# Fitting a minibinder to a glutaredoxin-like surface

A surface that mixes carboxylates with exposed hydrocarbon poses a chemical problem. Its nonpolar groups gain from being covered, but its charged groups pay for any water they lose unless a suitable partner takes its place. This was the problem set by a glutaredoxin-3-like protein from the abalone Haliotis, whose sequence here may represent a single domain. No binding measurements entered this account: every structure and every effect was computed.

Target sequence: MAPGGLCGRTGSNSHRTGIIKAMFPRLKQLVKKATVMLFMKGQPDAPRCGFSKTTVAILGETGVKYDTFDILSDNEVRQGLKTFSNWPTYPQLYVNGELIGGLDIIKELKESGELESTLKGDN

Starting minibinder, 63 residues: MSRRRRRKLRRRIFRIRIRIYIRKMRERGINARITERMLRYLMESGSPRVLIRALSELLLPDD

Computed backbone of the complex, before any changes:
């Protein structure tokens, strides 16, 4: 259950396919900005959605370093990543530019004991 | 990241996404027999696009 406010708000429906595709080079760079890259609502010290807050907590338990992007600060990135990744929700977690998924995926990886190794790419 | 490690990662994520898909279908009361048939189809296809499309219909609205 997500808290109210920004967390429950849908994104704008007015966007143009051509403008989104023009953003793909930028989006490719953003998903690789750090080895572990989290696109979230807010920041790790001030998450703006319950899903993002829970994700930050889970990642924090691992001690693995990661970087974030606040998609509320840039609606073009917010809408563009949905098309780019074919993933309709936030948060979105990337490892070495590969989409892992959102909170549901992260929870499953934690429960199976595979989260830290996935984040590190470690065998 | 090596090609071997990337392939291992993608297989792990595919398996996790299927587990979530099955759980979400069960939460919506979808028949277990239909769910098993869909699982078999998704596993045999091996296509991430097919799985993501199926899963996206079960995800919450964009937040």

In the starting model, the binder's first helix lay across the target's strand residues E98 to I100 and helical residues D104 to E114. Its third helix and tail reached the target's N86, P88 and F51. Each variant was built from the best design so far, called the incumbent, and compared with it. All changes were in the binder.

## The first helix and the target's acidic helices

In the R23V mutant, predicted binding was greatly diminished. R23, on the binder's first helix, had formed a salt bridge with the target's E108, whereas the variant could not be placed on the target with confidence. Valine is short and uncharged, so loss of that pairing was a plausible cause. The starting design remained the incumbent.

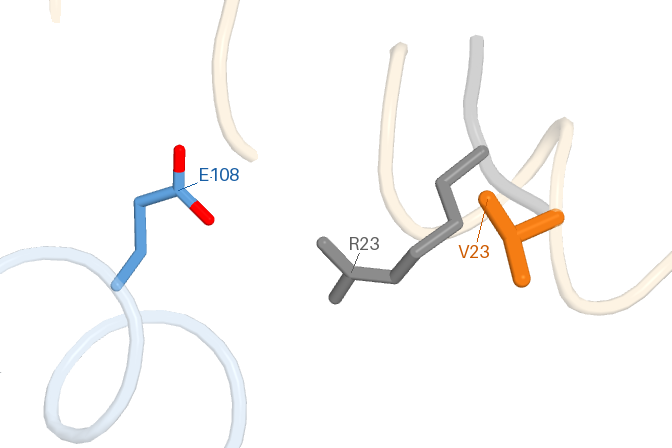
R23V beside the target's E108, with the old side chain in gray, the new one in orange and target residues in blue. In every panel, a dashed line is a polar contact in that particular model; the text counts only contacts that most of the models share.

With I20R in place, the incumbent was predicted to be by far the better binder. The binder's I20 had rested against the target's D104, I105 and E108, and the arginine variant had no reliable binding arrangement. Nearby acids might seem to invite a positive charge, but this position probably needed compact hydrocarbon to fit against I105 and the carbon stems of those acids.

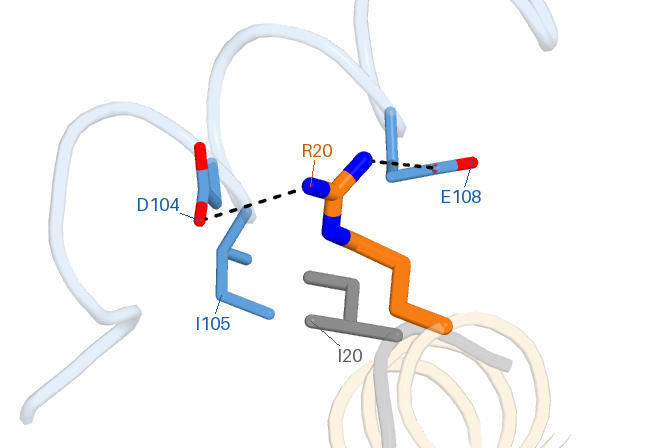
I20R with the target's D104, I105 and E108.

As a result of R12S, predicted affinity was lost, and the incumbent stayed. The binder's R12 had made a salt bridge with the target's E114 and hydrogen bonds to its backbone and to S117 and T118. Serine has neither the reach nor the charge for that role, which may have mattered in this design, although the variant's placement was too uncertain to tell.

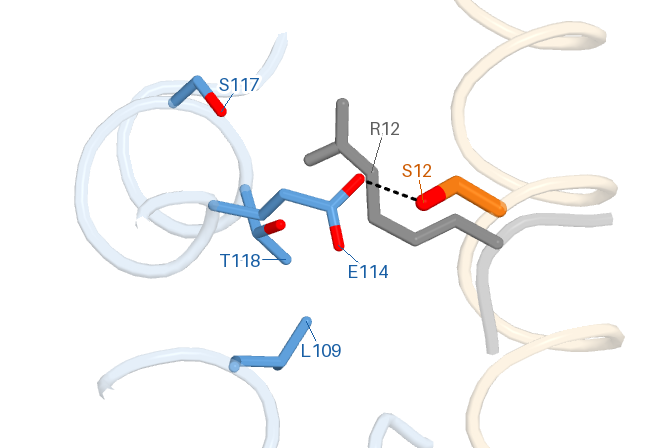
R12S with the target's L109, E114, S117 and T118.

## The ends of the binder and the margins of the site

For L59Q with L60R, the prediction was that binding stayed about flat. In the binder's tail, L59 had leaned on the target's P88 and L60 on its F51. Q59 only grazed the target's T89 and D104, R60 found no lasting partner, and the binder's R17 left the target's W87. These leucine contacts apparently contributed little at this stage, but the pair offered no advantage and was not kept.

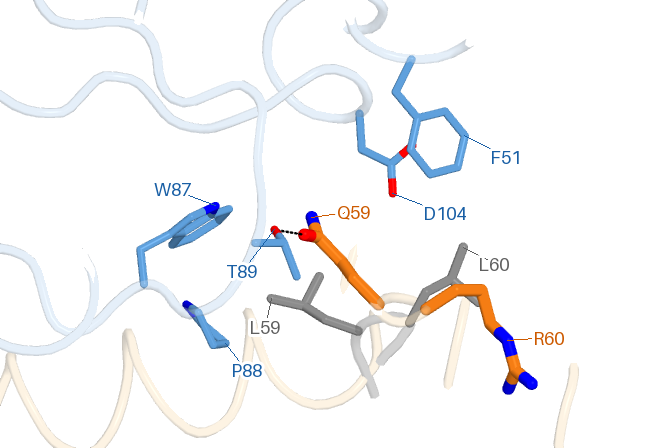
L59Q and L60R with the target's F51, W87, P88, T89 and D104.

The sequence containing R12T was predicted to bind more loosely and was set aside. Like serine, threonine could not reproduce the arginine's links to the target's E114, S117 and T118, and no dependable model of the complex emerged. In the starting background, neither small hydroxyl side chain served as well as arginine.

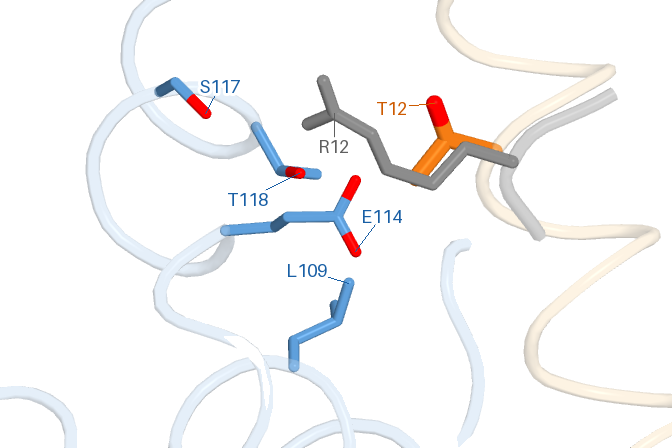
R12T with the target's L109, E114, S117 and T118.

Carrying L9D, the binder formed a far weaker predicted interaction than the incumbent did. L9, early in the first helix, had covered the target's strand residues E98 and I100. The variant's position on the target was unresolved. Aspartate would both remove nonpolar cover and bring a negative charge close to E98, a likely reason for its rejection.

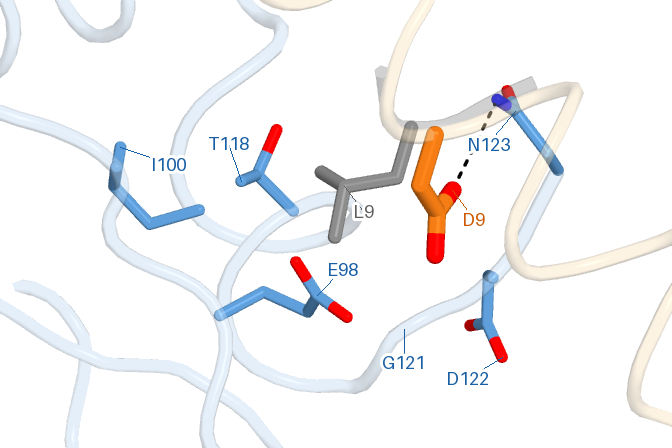
L9D with the target's E98, I100, T118, G121, D122 and N123.

In the K8Y mutant, predicted binding was diminished, again leaving the incumbent in place. The binder's K8 had made no persistent target contact, and the tyrosine variant yielded no trustworthy placement. The contacts did not explain this result, but it showed that an apparently idle residue need not be free to change.

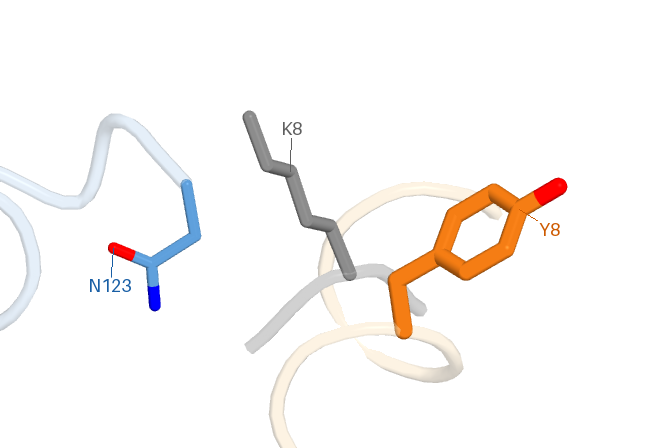
K8Y near the target's N123.

With R23K and L60R together, the incumbent was outperformed in predicted binding. The binder's R23 had paired with the target's E108, while K23 lay against E108 and formed salt bridges with both it and E111. In the tail, the contact of L60 with the target's F51 gave way to a backbone hydrogen bond from R60 to the target's D104. The first helix also readjusted, with the binder's L9 trading the target's I100 for V95.

Unlike valine, lysine preserved a positive charge on a flexible stem, which would suit neighboring glutamates. Neither change was tested alone, however, so the credit belonged to the pair. Both were carried forward in the new incumbent.

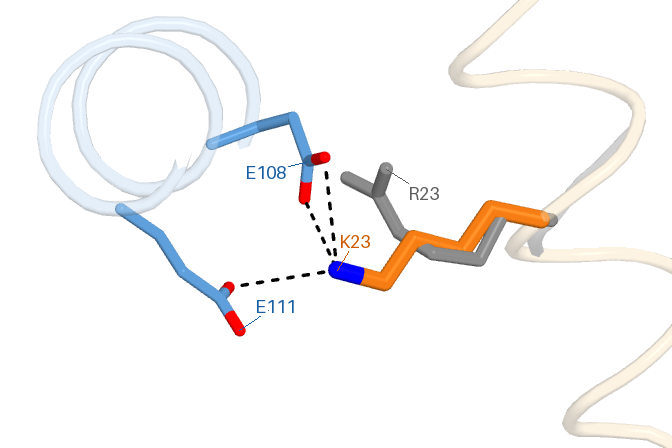
R23K with the target's E108 and E111, the old binder superimposed on the new pose.

## Around the target's N86 to Y90 loop

As a result of R17Y with S56Y, a great deal of predicted affinity was lost. The binder's R17 had hydrogen bonded to the backbone of the target's L99, while S56, on its third helix, had nestled against the target's W87 and P88. No convincing complex was obtained. The lost hydrogen bond, crowding by the rings, or both could have been responsible, and neither change was kept.

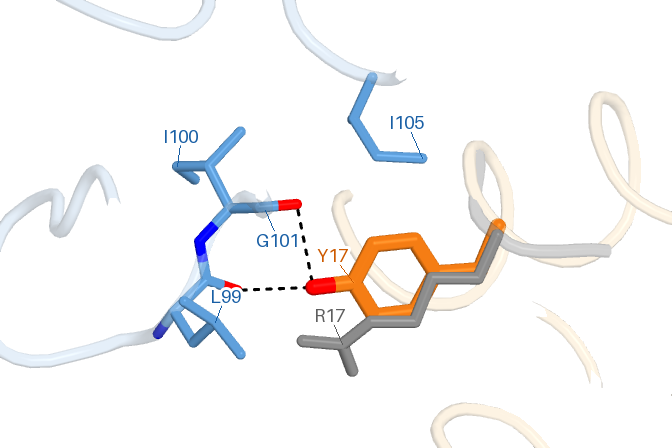
R17Y with the target's L99, I100, G101 and I105.

For D62H, the call was that predicted binding went down, so aspartate stayed. In the incumbent, this tail residue had formed a salt bridge with the target's K41, touched F51 and shared a backbone hydrogen bond with Y90. H62 merely brushed the target's T89. Removing the negative charge probably released the tail from a basic part of an otherwise largely acidic site.

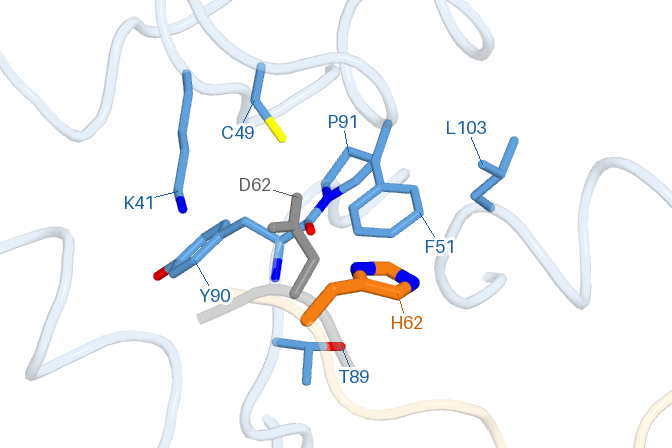
D62H with the target's K41, C49, F51, T89, Y90, P91 and L103.

The sequence containing R53L and L55F was predicted to bind more loosely. On the third helix, R53 had hydrogen bonded to the target's N86, and L55 had fitted against its W87 and I105. L53 scarcely reached N86, and F55 held no stable contact. Leucine cannot donate a side-chain hydrogen bond, and the phenyl ring may have fitted poorly, but their effects could not be separated. The pair was dropped despite new contacts along the first helix.

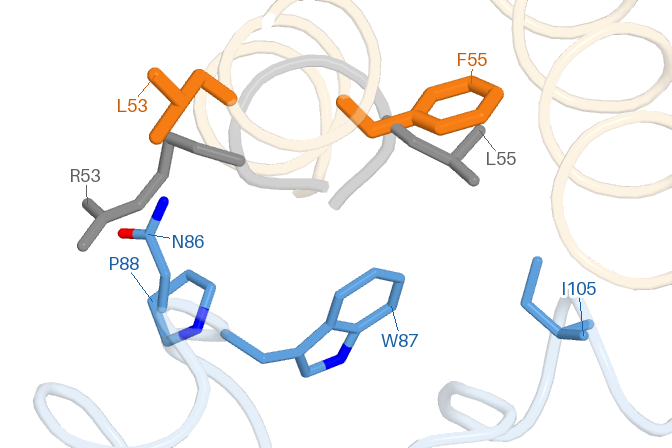
R53L and L55F with the target's N86, W87, P88 and I105.

Carrying R53Y, the binder formed a weaker predicted interaction than the incumbent, which stood. Tyrosine also gave up the hydrogen bond to the target's N86 and kept only a marginal contact there. The binder's R49 lost its bond to the backbone of the target's T83 as well. Arginine's flexible reach seemed to suit this polar edge better than a rigid ring did.

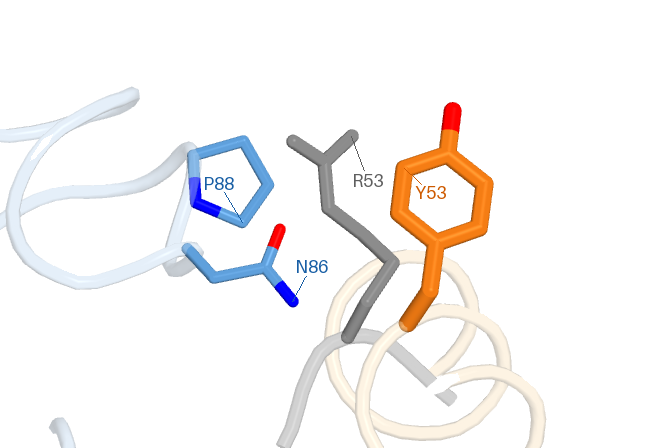
R53Y with the target's N86 and P88.

In the I52E mutant, predicted binding was diminished, and isoleucine was retained. The binder's I52 had sat against the target's N86 and W87, whereas E52 made no consistent contact. The binder's R49 also lost its hydrogen bonds to the backbone of the target's T83 and F84. A carboxylate probably preferred water to the tryptophan surface, loosening this part of the third helix.

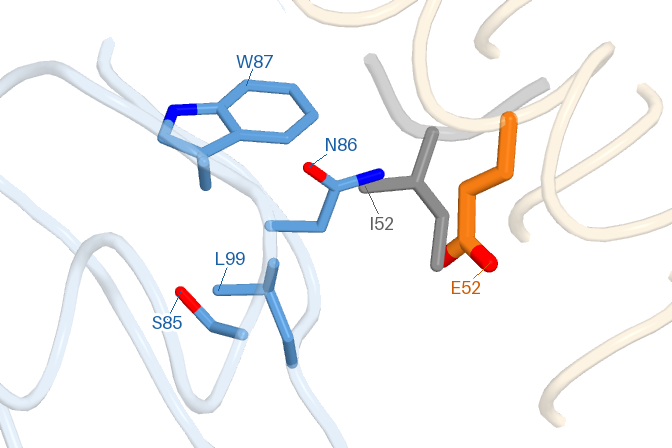
I52E with the target's S85, N86, W87 and L99.

## The binder's helices against the central patch

With R12T, now on the background of R23K and L60R, the incumbent was outperformed in predicted binding. Here R12 had hydrogen bonded to the target's S117 and T118 and to the backbone of D122 and N123. T12 only skimmed the target's L109, E114 and T118, but the binder shifted. Its R15 gained a salt bridge with the target's E114, and its I16 gained contacts with I105 and E108.

The same change had lowered predicted binding in the starting design, where R12 itself paired with E114. In this background R12 no longer did so, and shortening it may have let the helix settle into a better position. The variant became the incumbent.

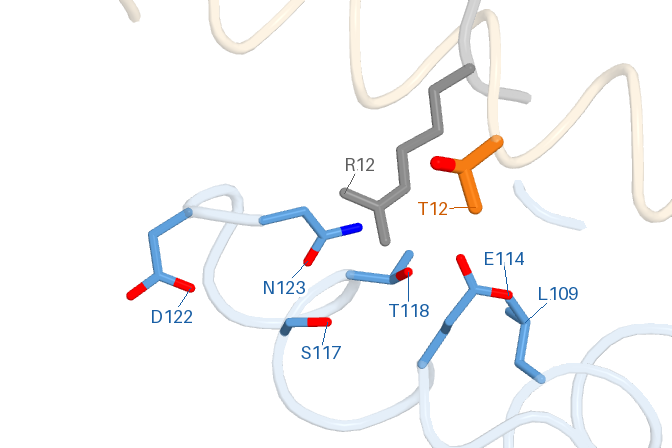
R12T with the target's L109, E114, S117, T118, D122 and N123.

As a result of R15K with I20R, predicted affinity fell sharply, and both changes were discarded. The binder's R15 had paired with the target's E114, and I20 had still covered D104, I105 and E108. The variant could not be positioned reliably. Since I20R alone had been very damaging earlier, it was the likelier cause, and the effect of R15K remained unknown.

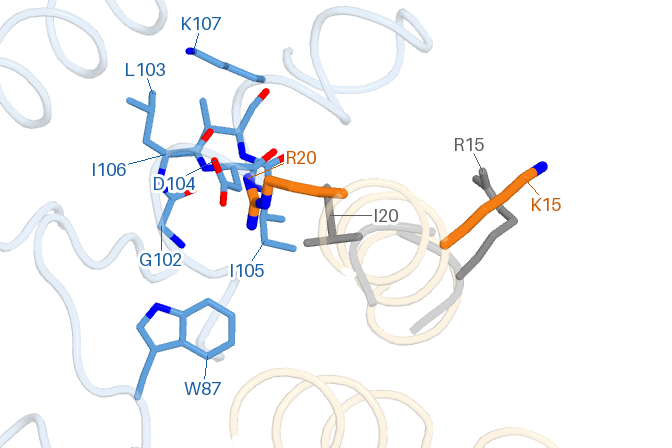
R15K and I20R, with the variant overlaid on the earlier design's pose and the target's W87 and G102 to K107 drawn.

For I20V, the call was that predicted binding went up by a large margin. Valine touched the same target residues as isoleucine, D104, I105 and E108, while the binder's distant D62 gained a salt bridge with the target's K82. Removing one carbon may have eased a tight fit while preserving nonpolar cover, consistent with the poor showing of arginine. The local contacts alone did not explain so large a gain. I20V joined the incumbent.

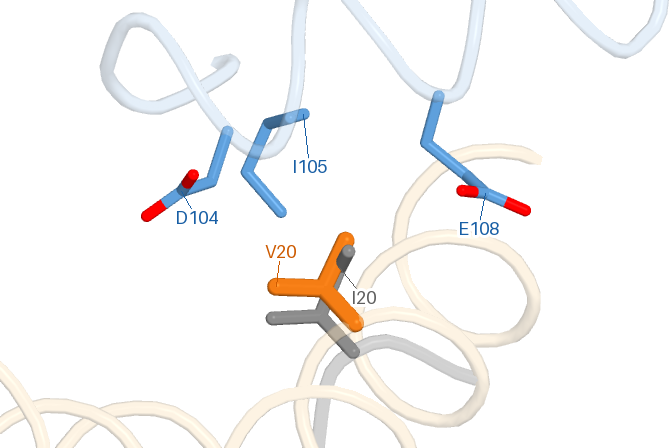
I20V with the target's D104, I105 and E108.

The sequence containing L55I was predicted to bind far more loosely and was not adopted. The binder's L55 had pressed against the target's W87, but I55 had no steady partner. The binder shifted, its I52 leaving the target's N86 and W87 and its S56 leaving P88. Isoleucine branches closer to the backbone than leucine and may have unseated the third helix. Phenylalanine had also lost contact here, suggesting that shape mattered beyond hydrophobicity.

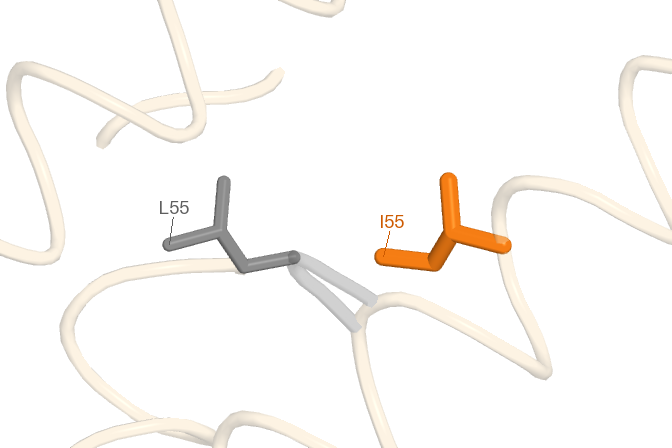
L55I, with the old binder overlaid on the new pose and no target residue near enough to be drawn.

## What the target's surface favors

The best design overall combined R12T, I20V, R23K and L60R. It was predicted to bind far better than the starting design, with a confidently modelled interface.

Final sequence: MSRRRRRKLRRTIFRIRIRVYIKKMRERGINARITERMLRYLMESGSPRVLIRALSELLRPDD

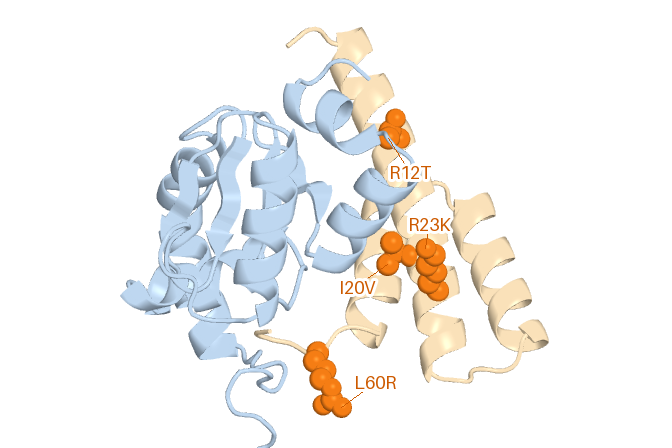
The final complex, with the target in pale blue, the binder in pale orange and side chains that differ from the start as orange spheres.

The predictions favored a nonpolar stripe on the binder's first helix. L9, I13, I16 and V20 covered the target from E98 and I100 to I105 and L109, with valine the best residue tried at position 20. Positive side chains flanked the stripe: the binder's R6 and R10 met the target's E98, R15 met E114, R19 met E108, K23 met E108 and E111, and K24 met D104. The binder's R17 supplied hydrogen bonds to the target's strand backbone. A small threonine was favored at binder position 12, but only after R23K and L60R were present.

On the third helix, the predictions favored I52 and specifically L55 against the target's W87, with arginine retained at binder position 53. In the tail, they favored the acidic D62, which finally faced the target's R78 and K82. They argued against charge at the binder's packing positions 9, 20 and 52, against neutral replacements at 23 and 62, and against assuming that one hydrophobic shape could stand in for another.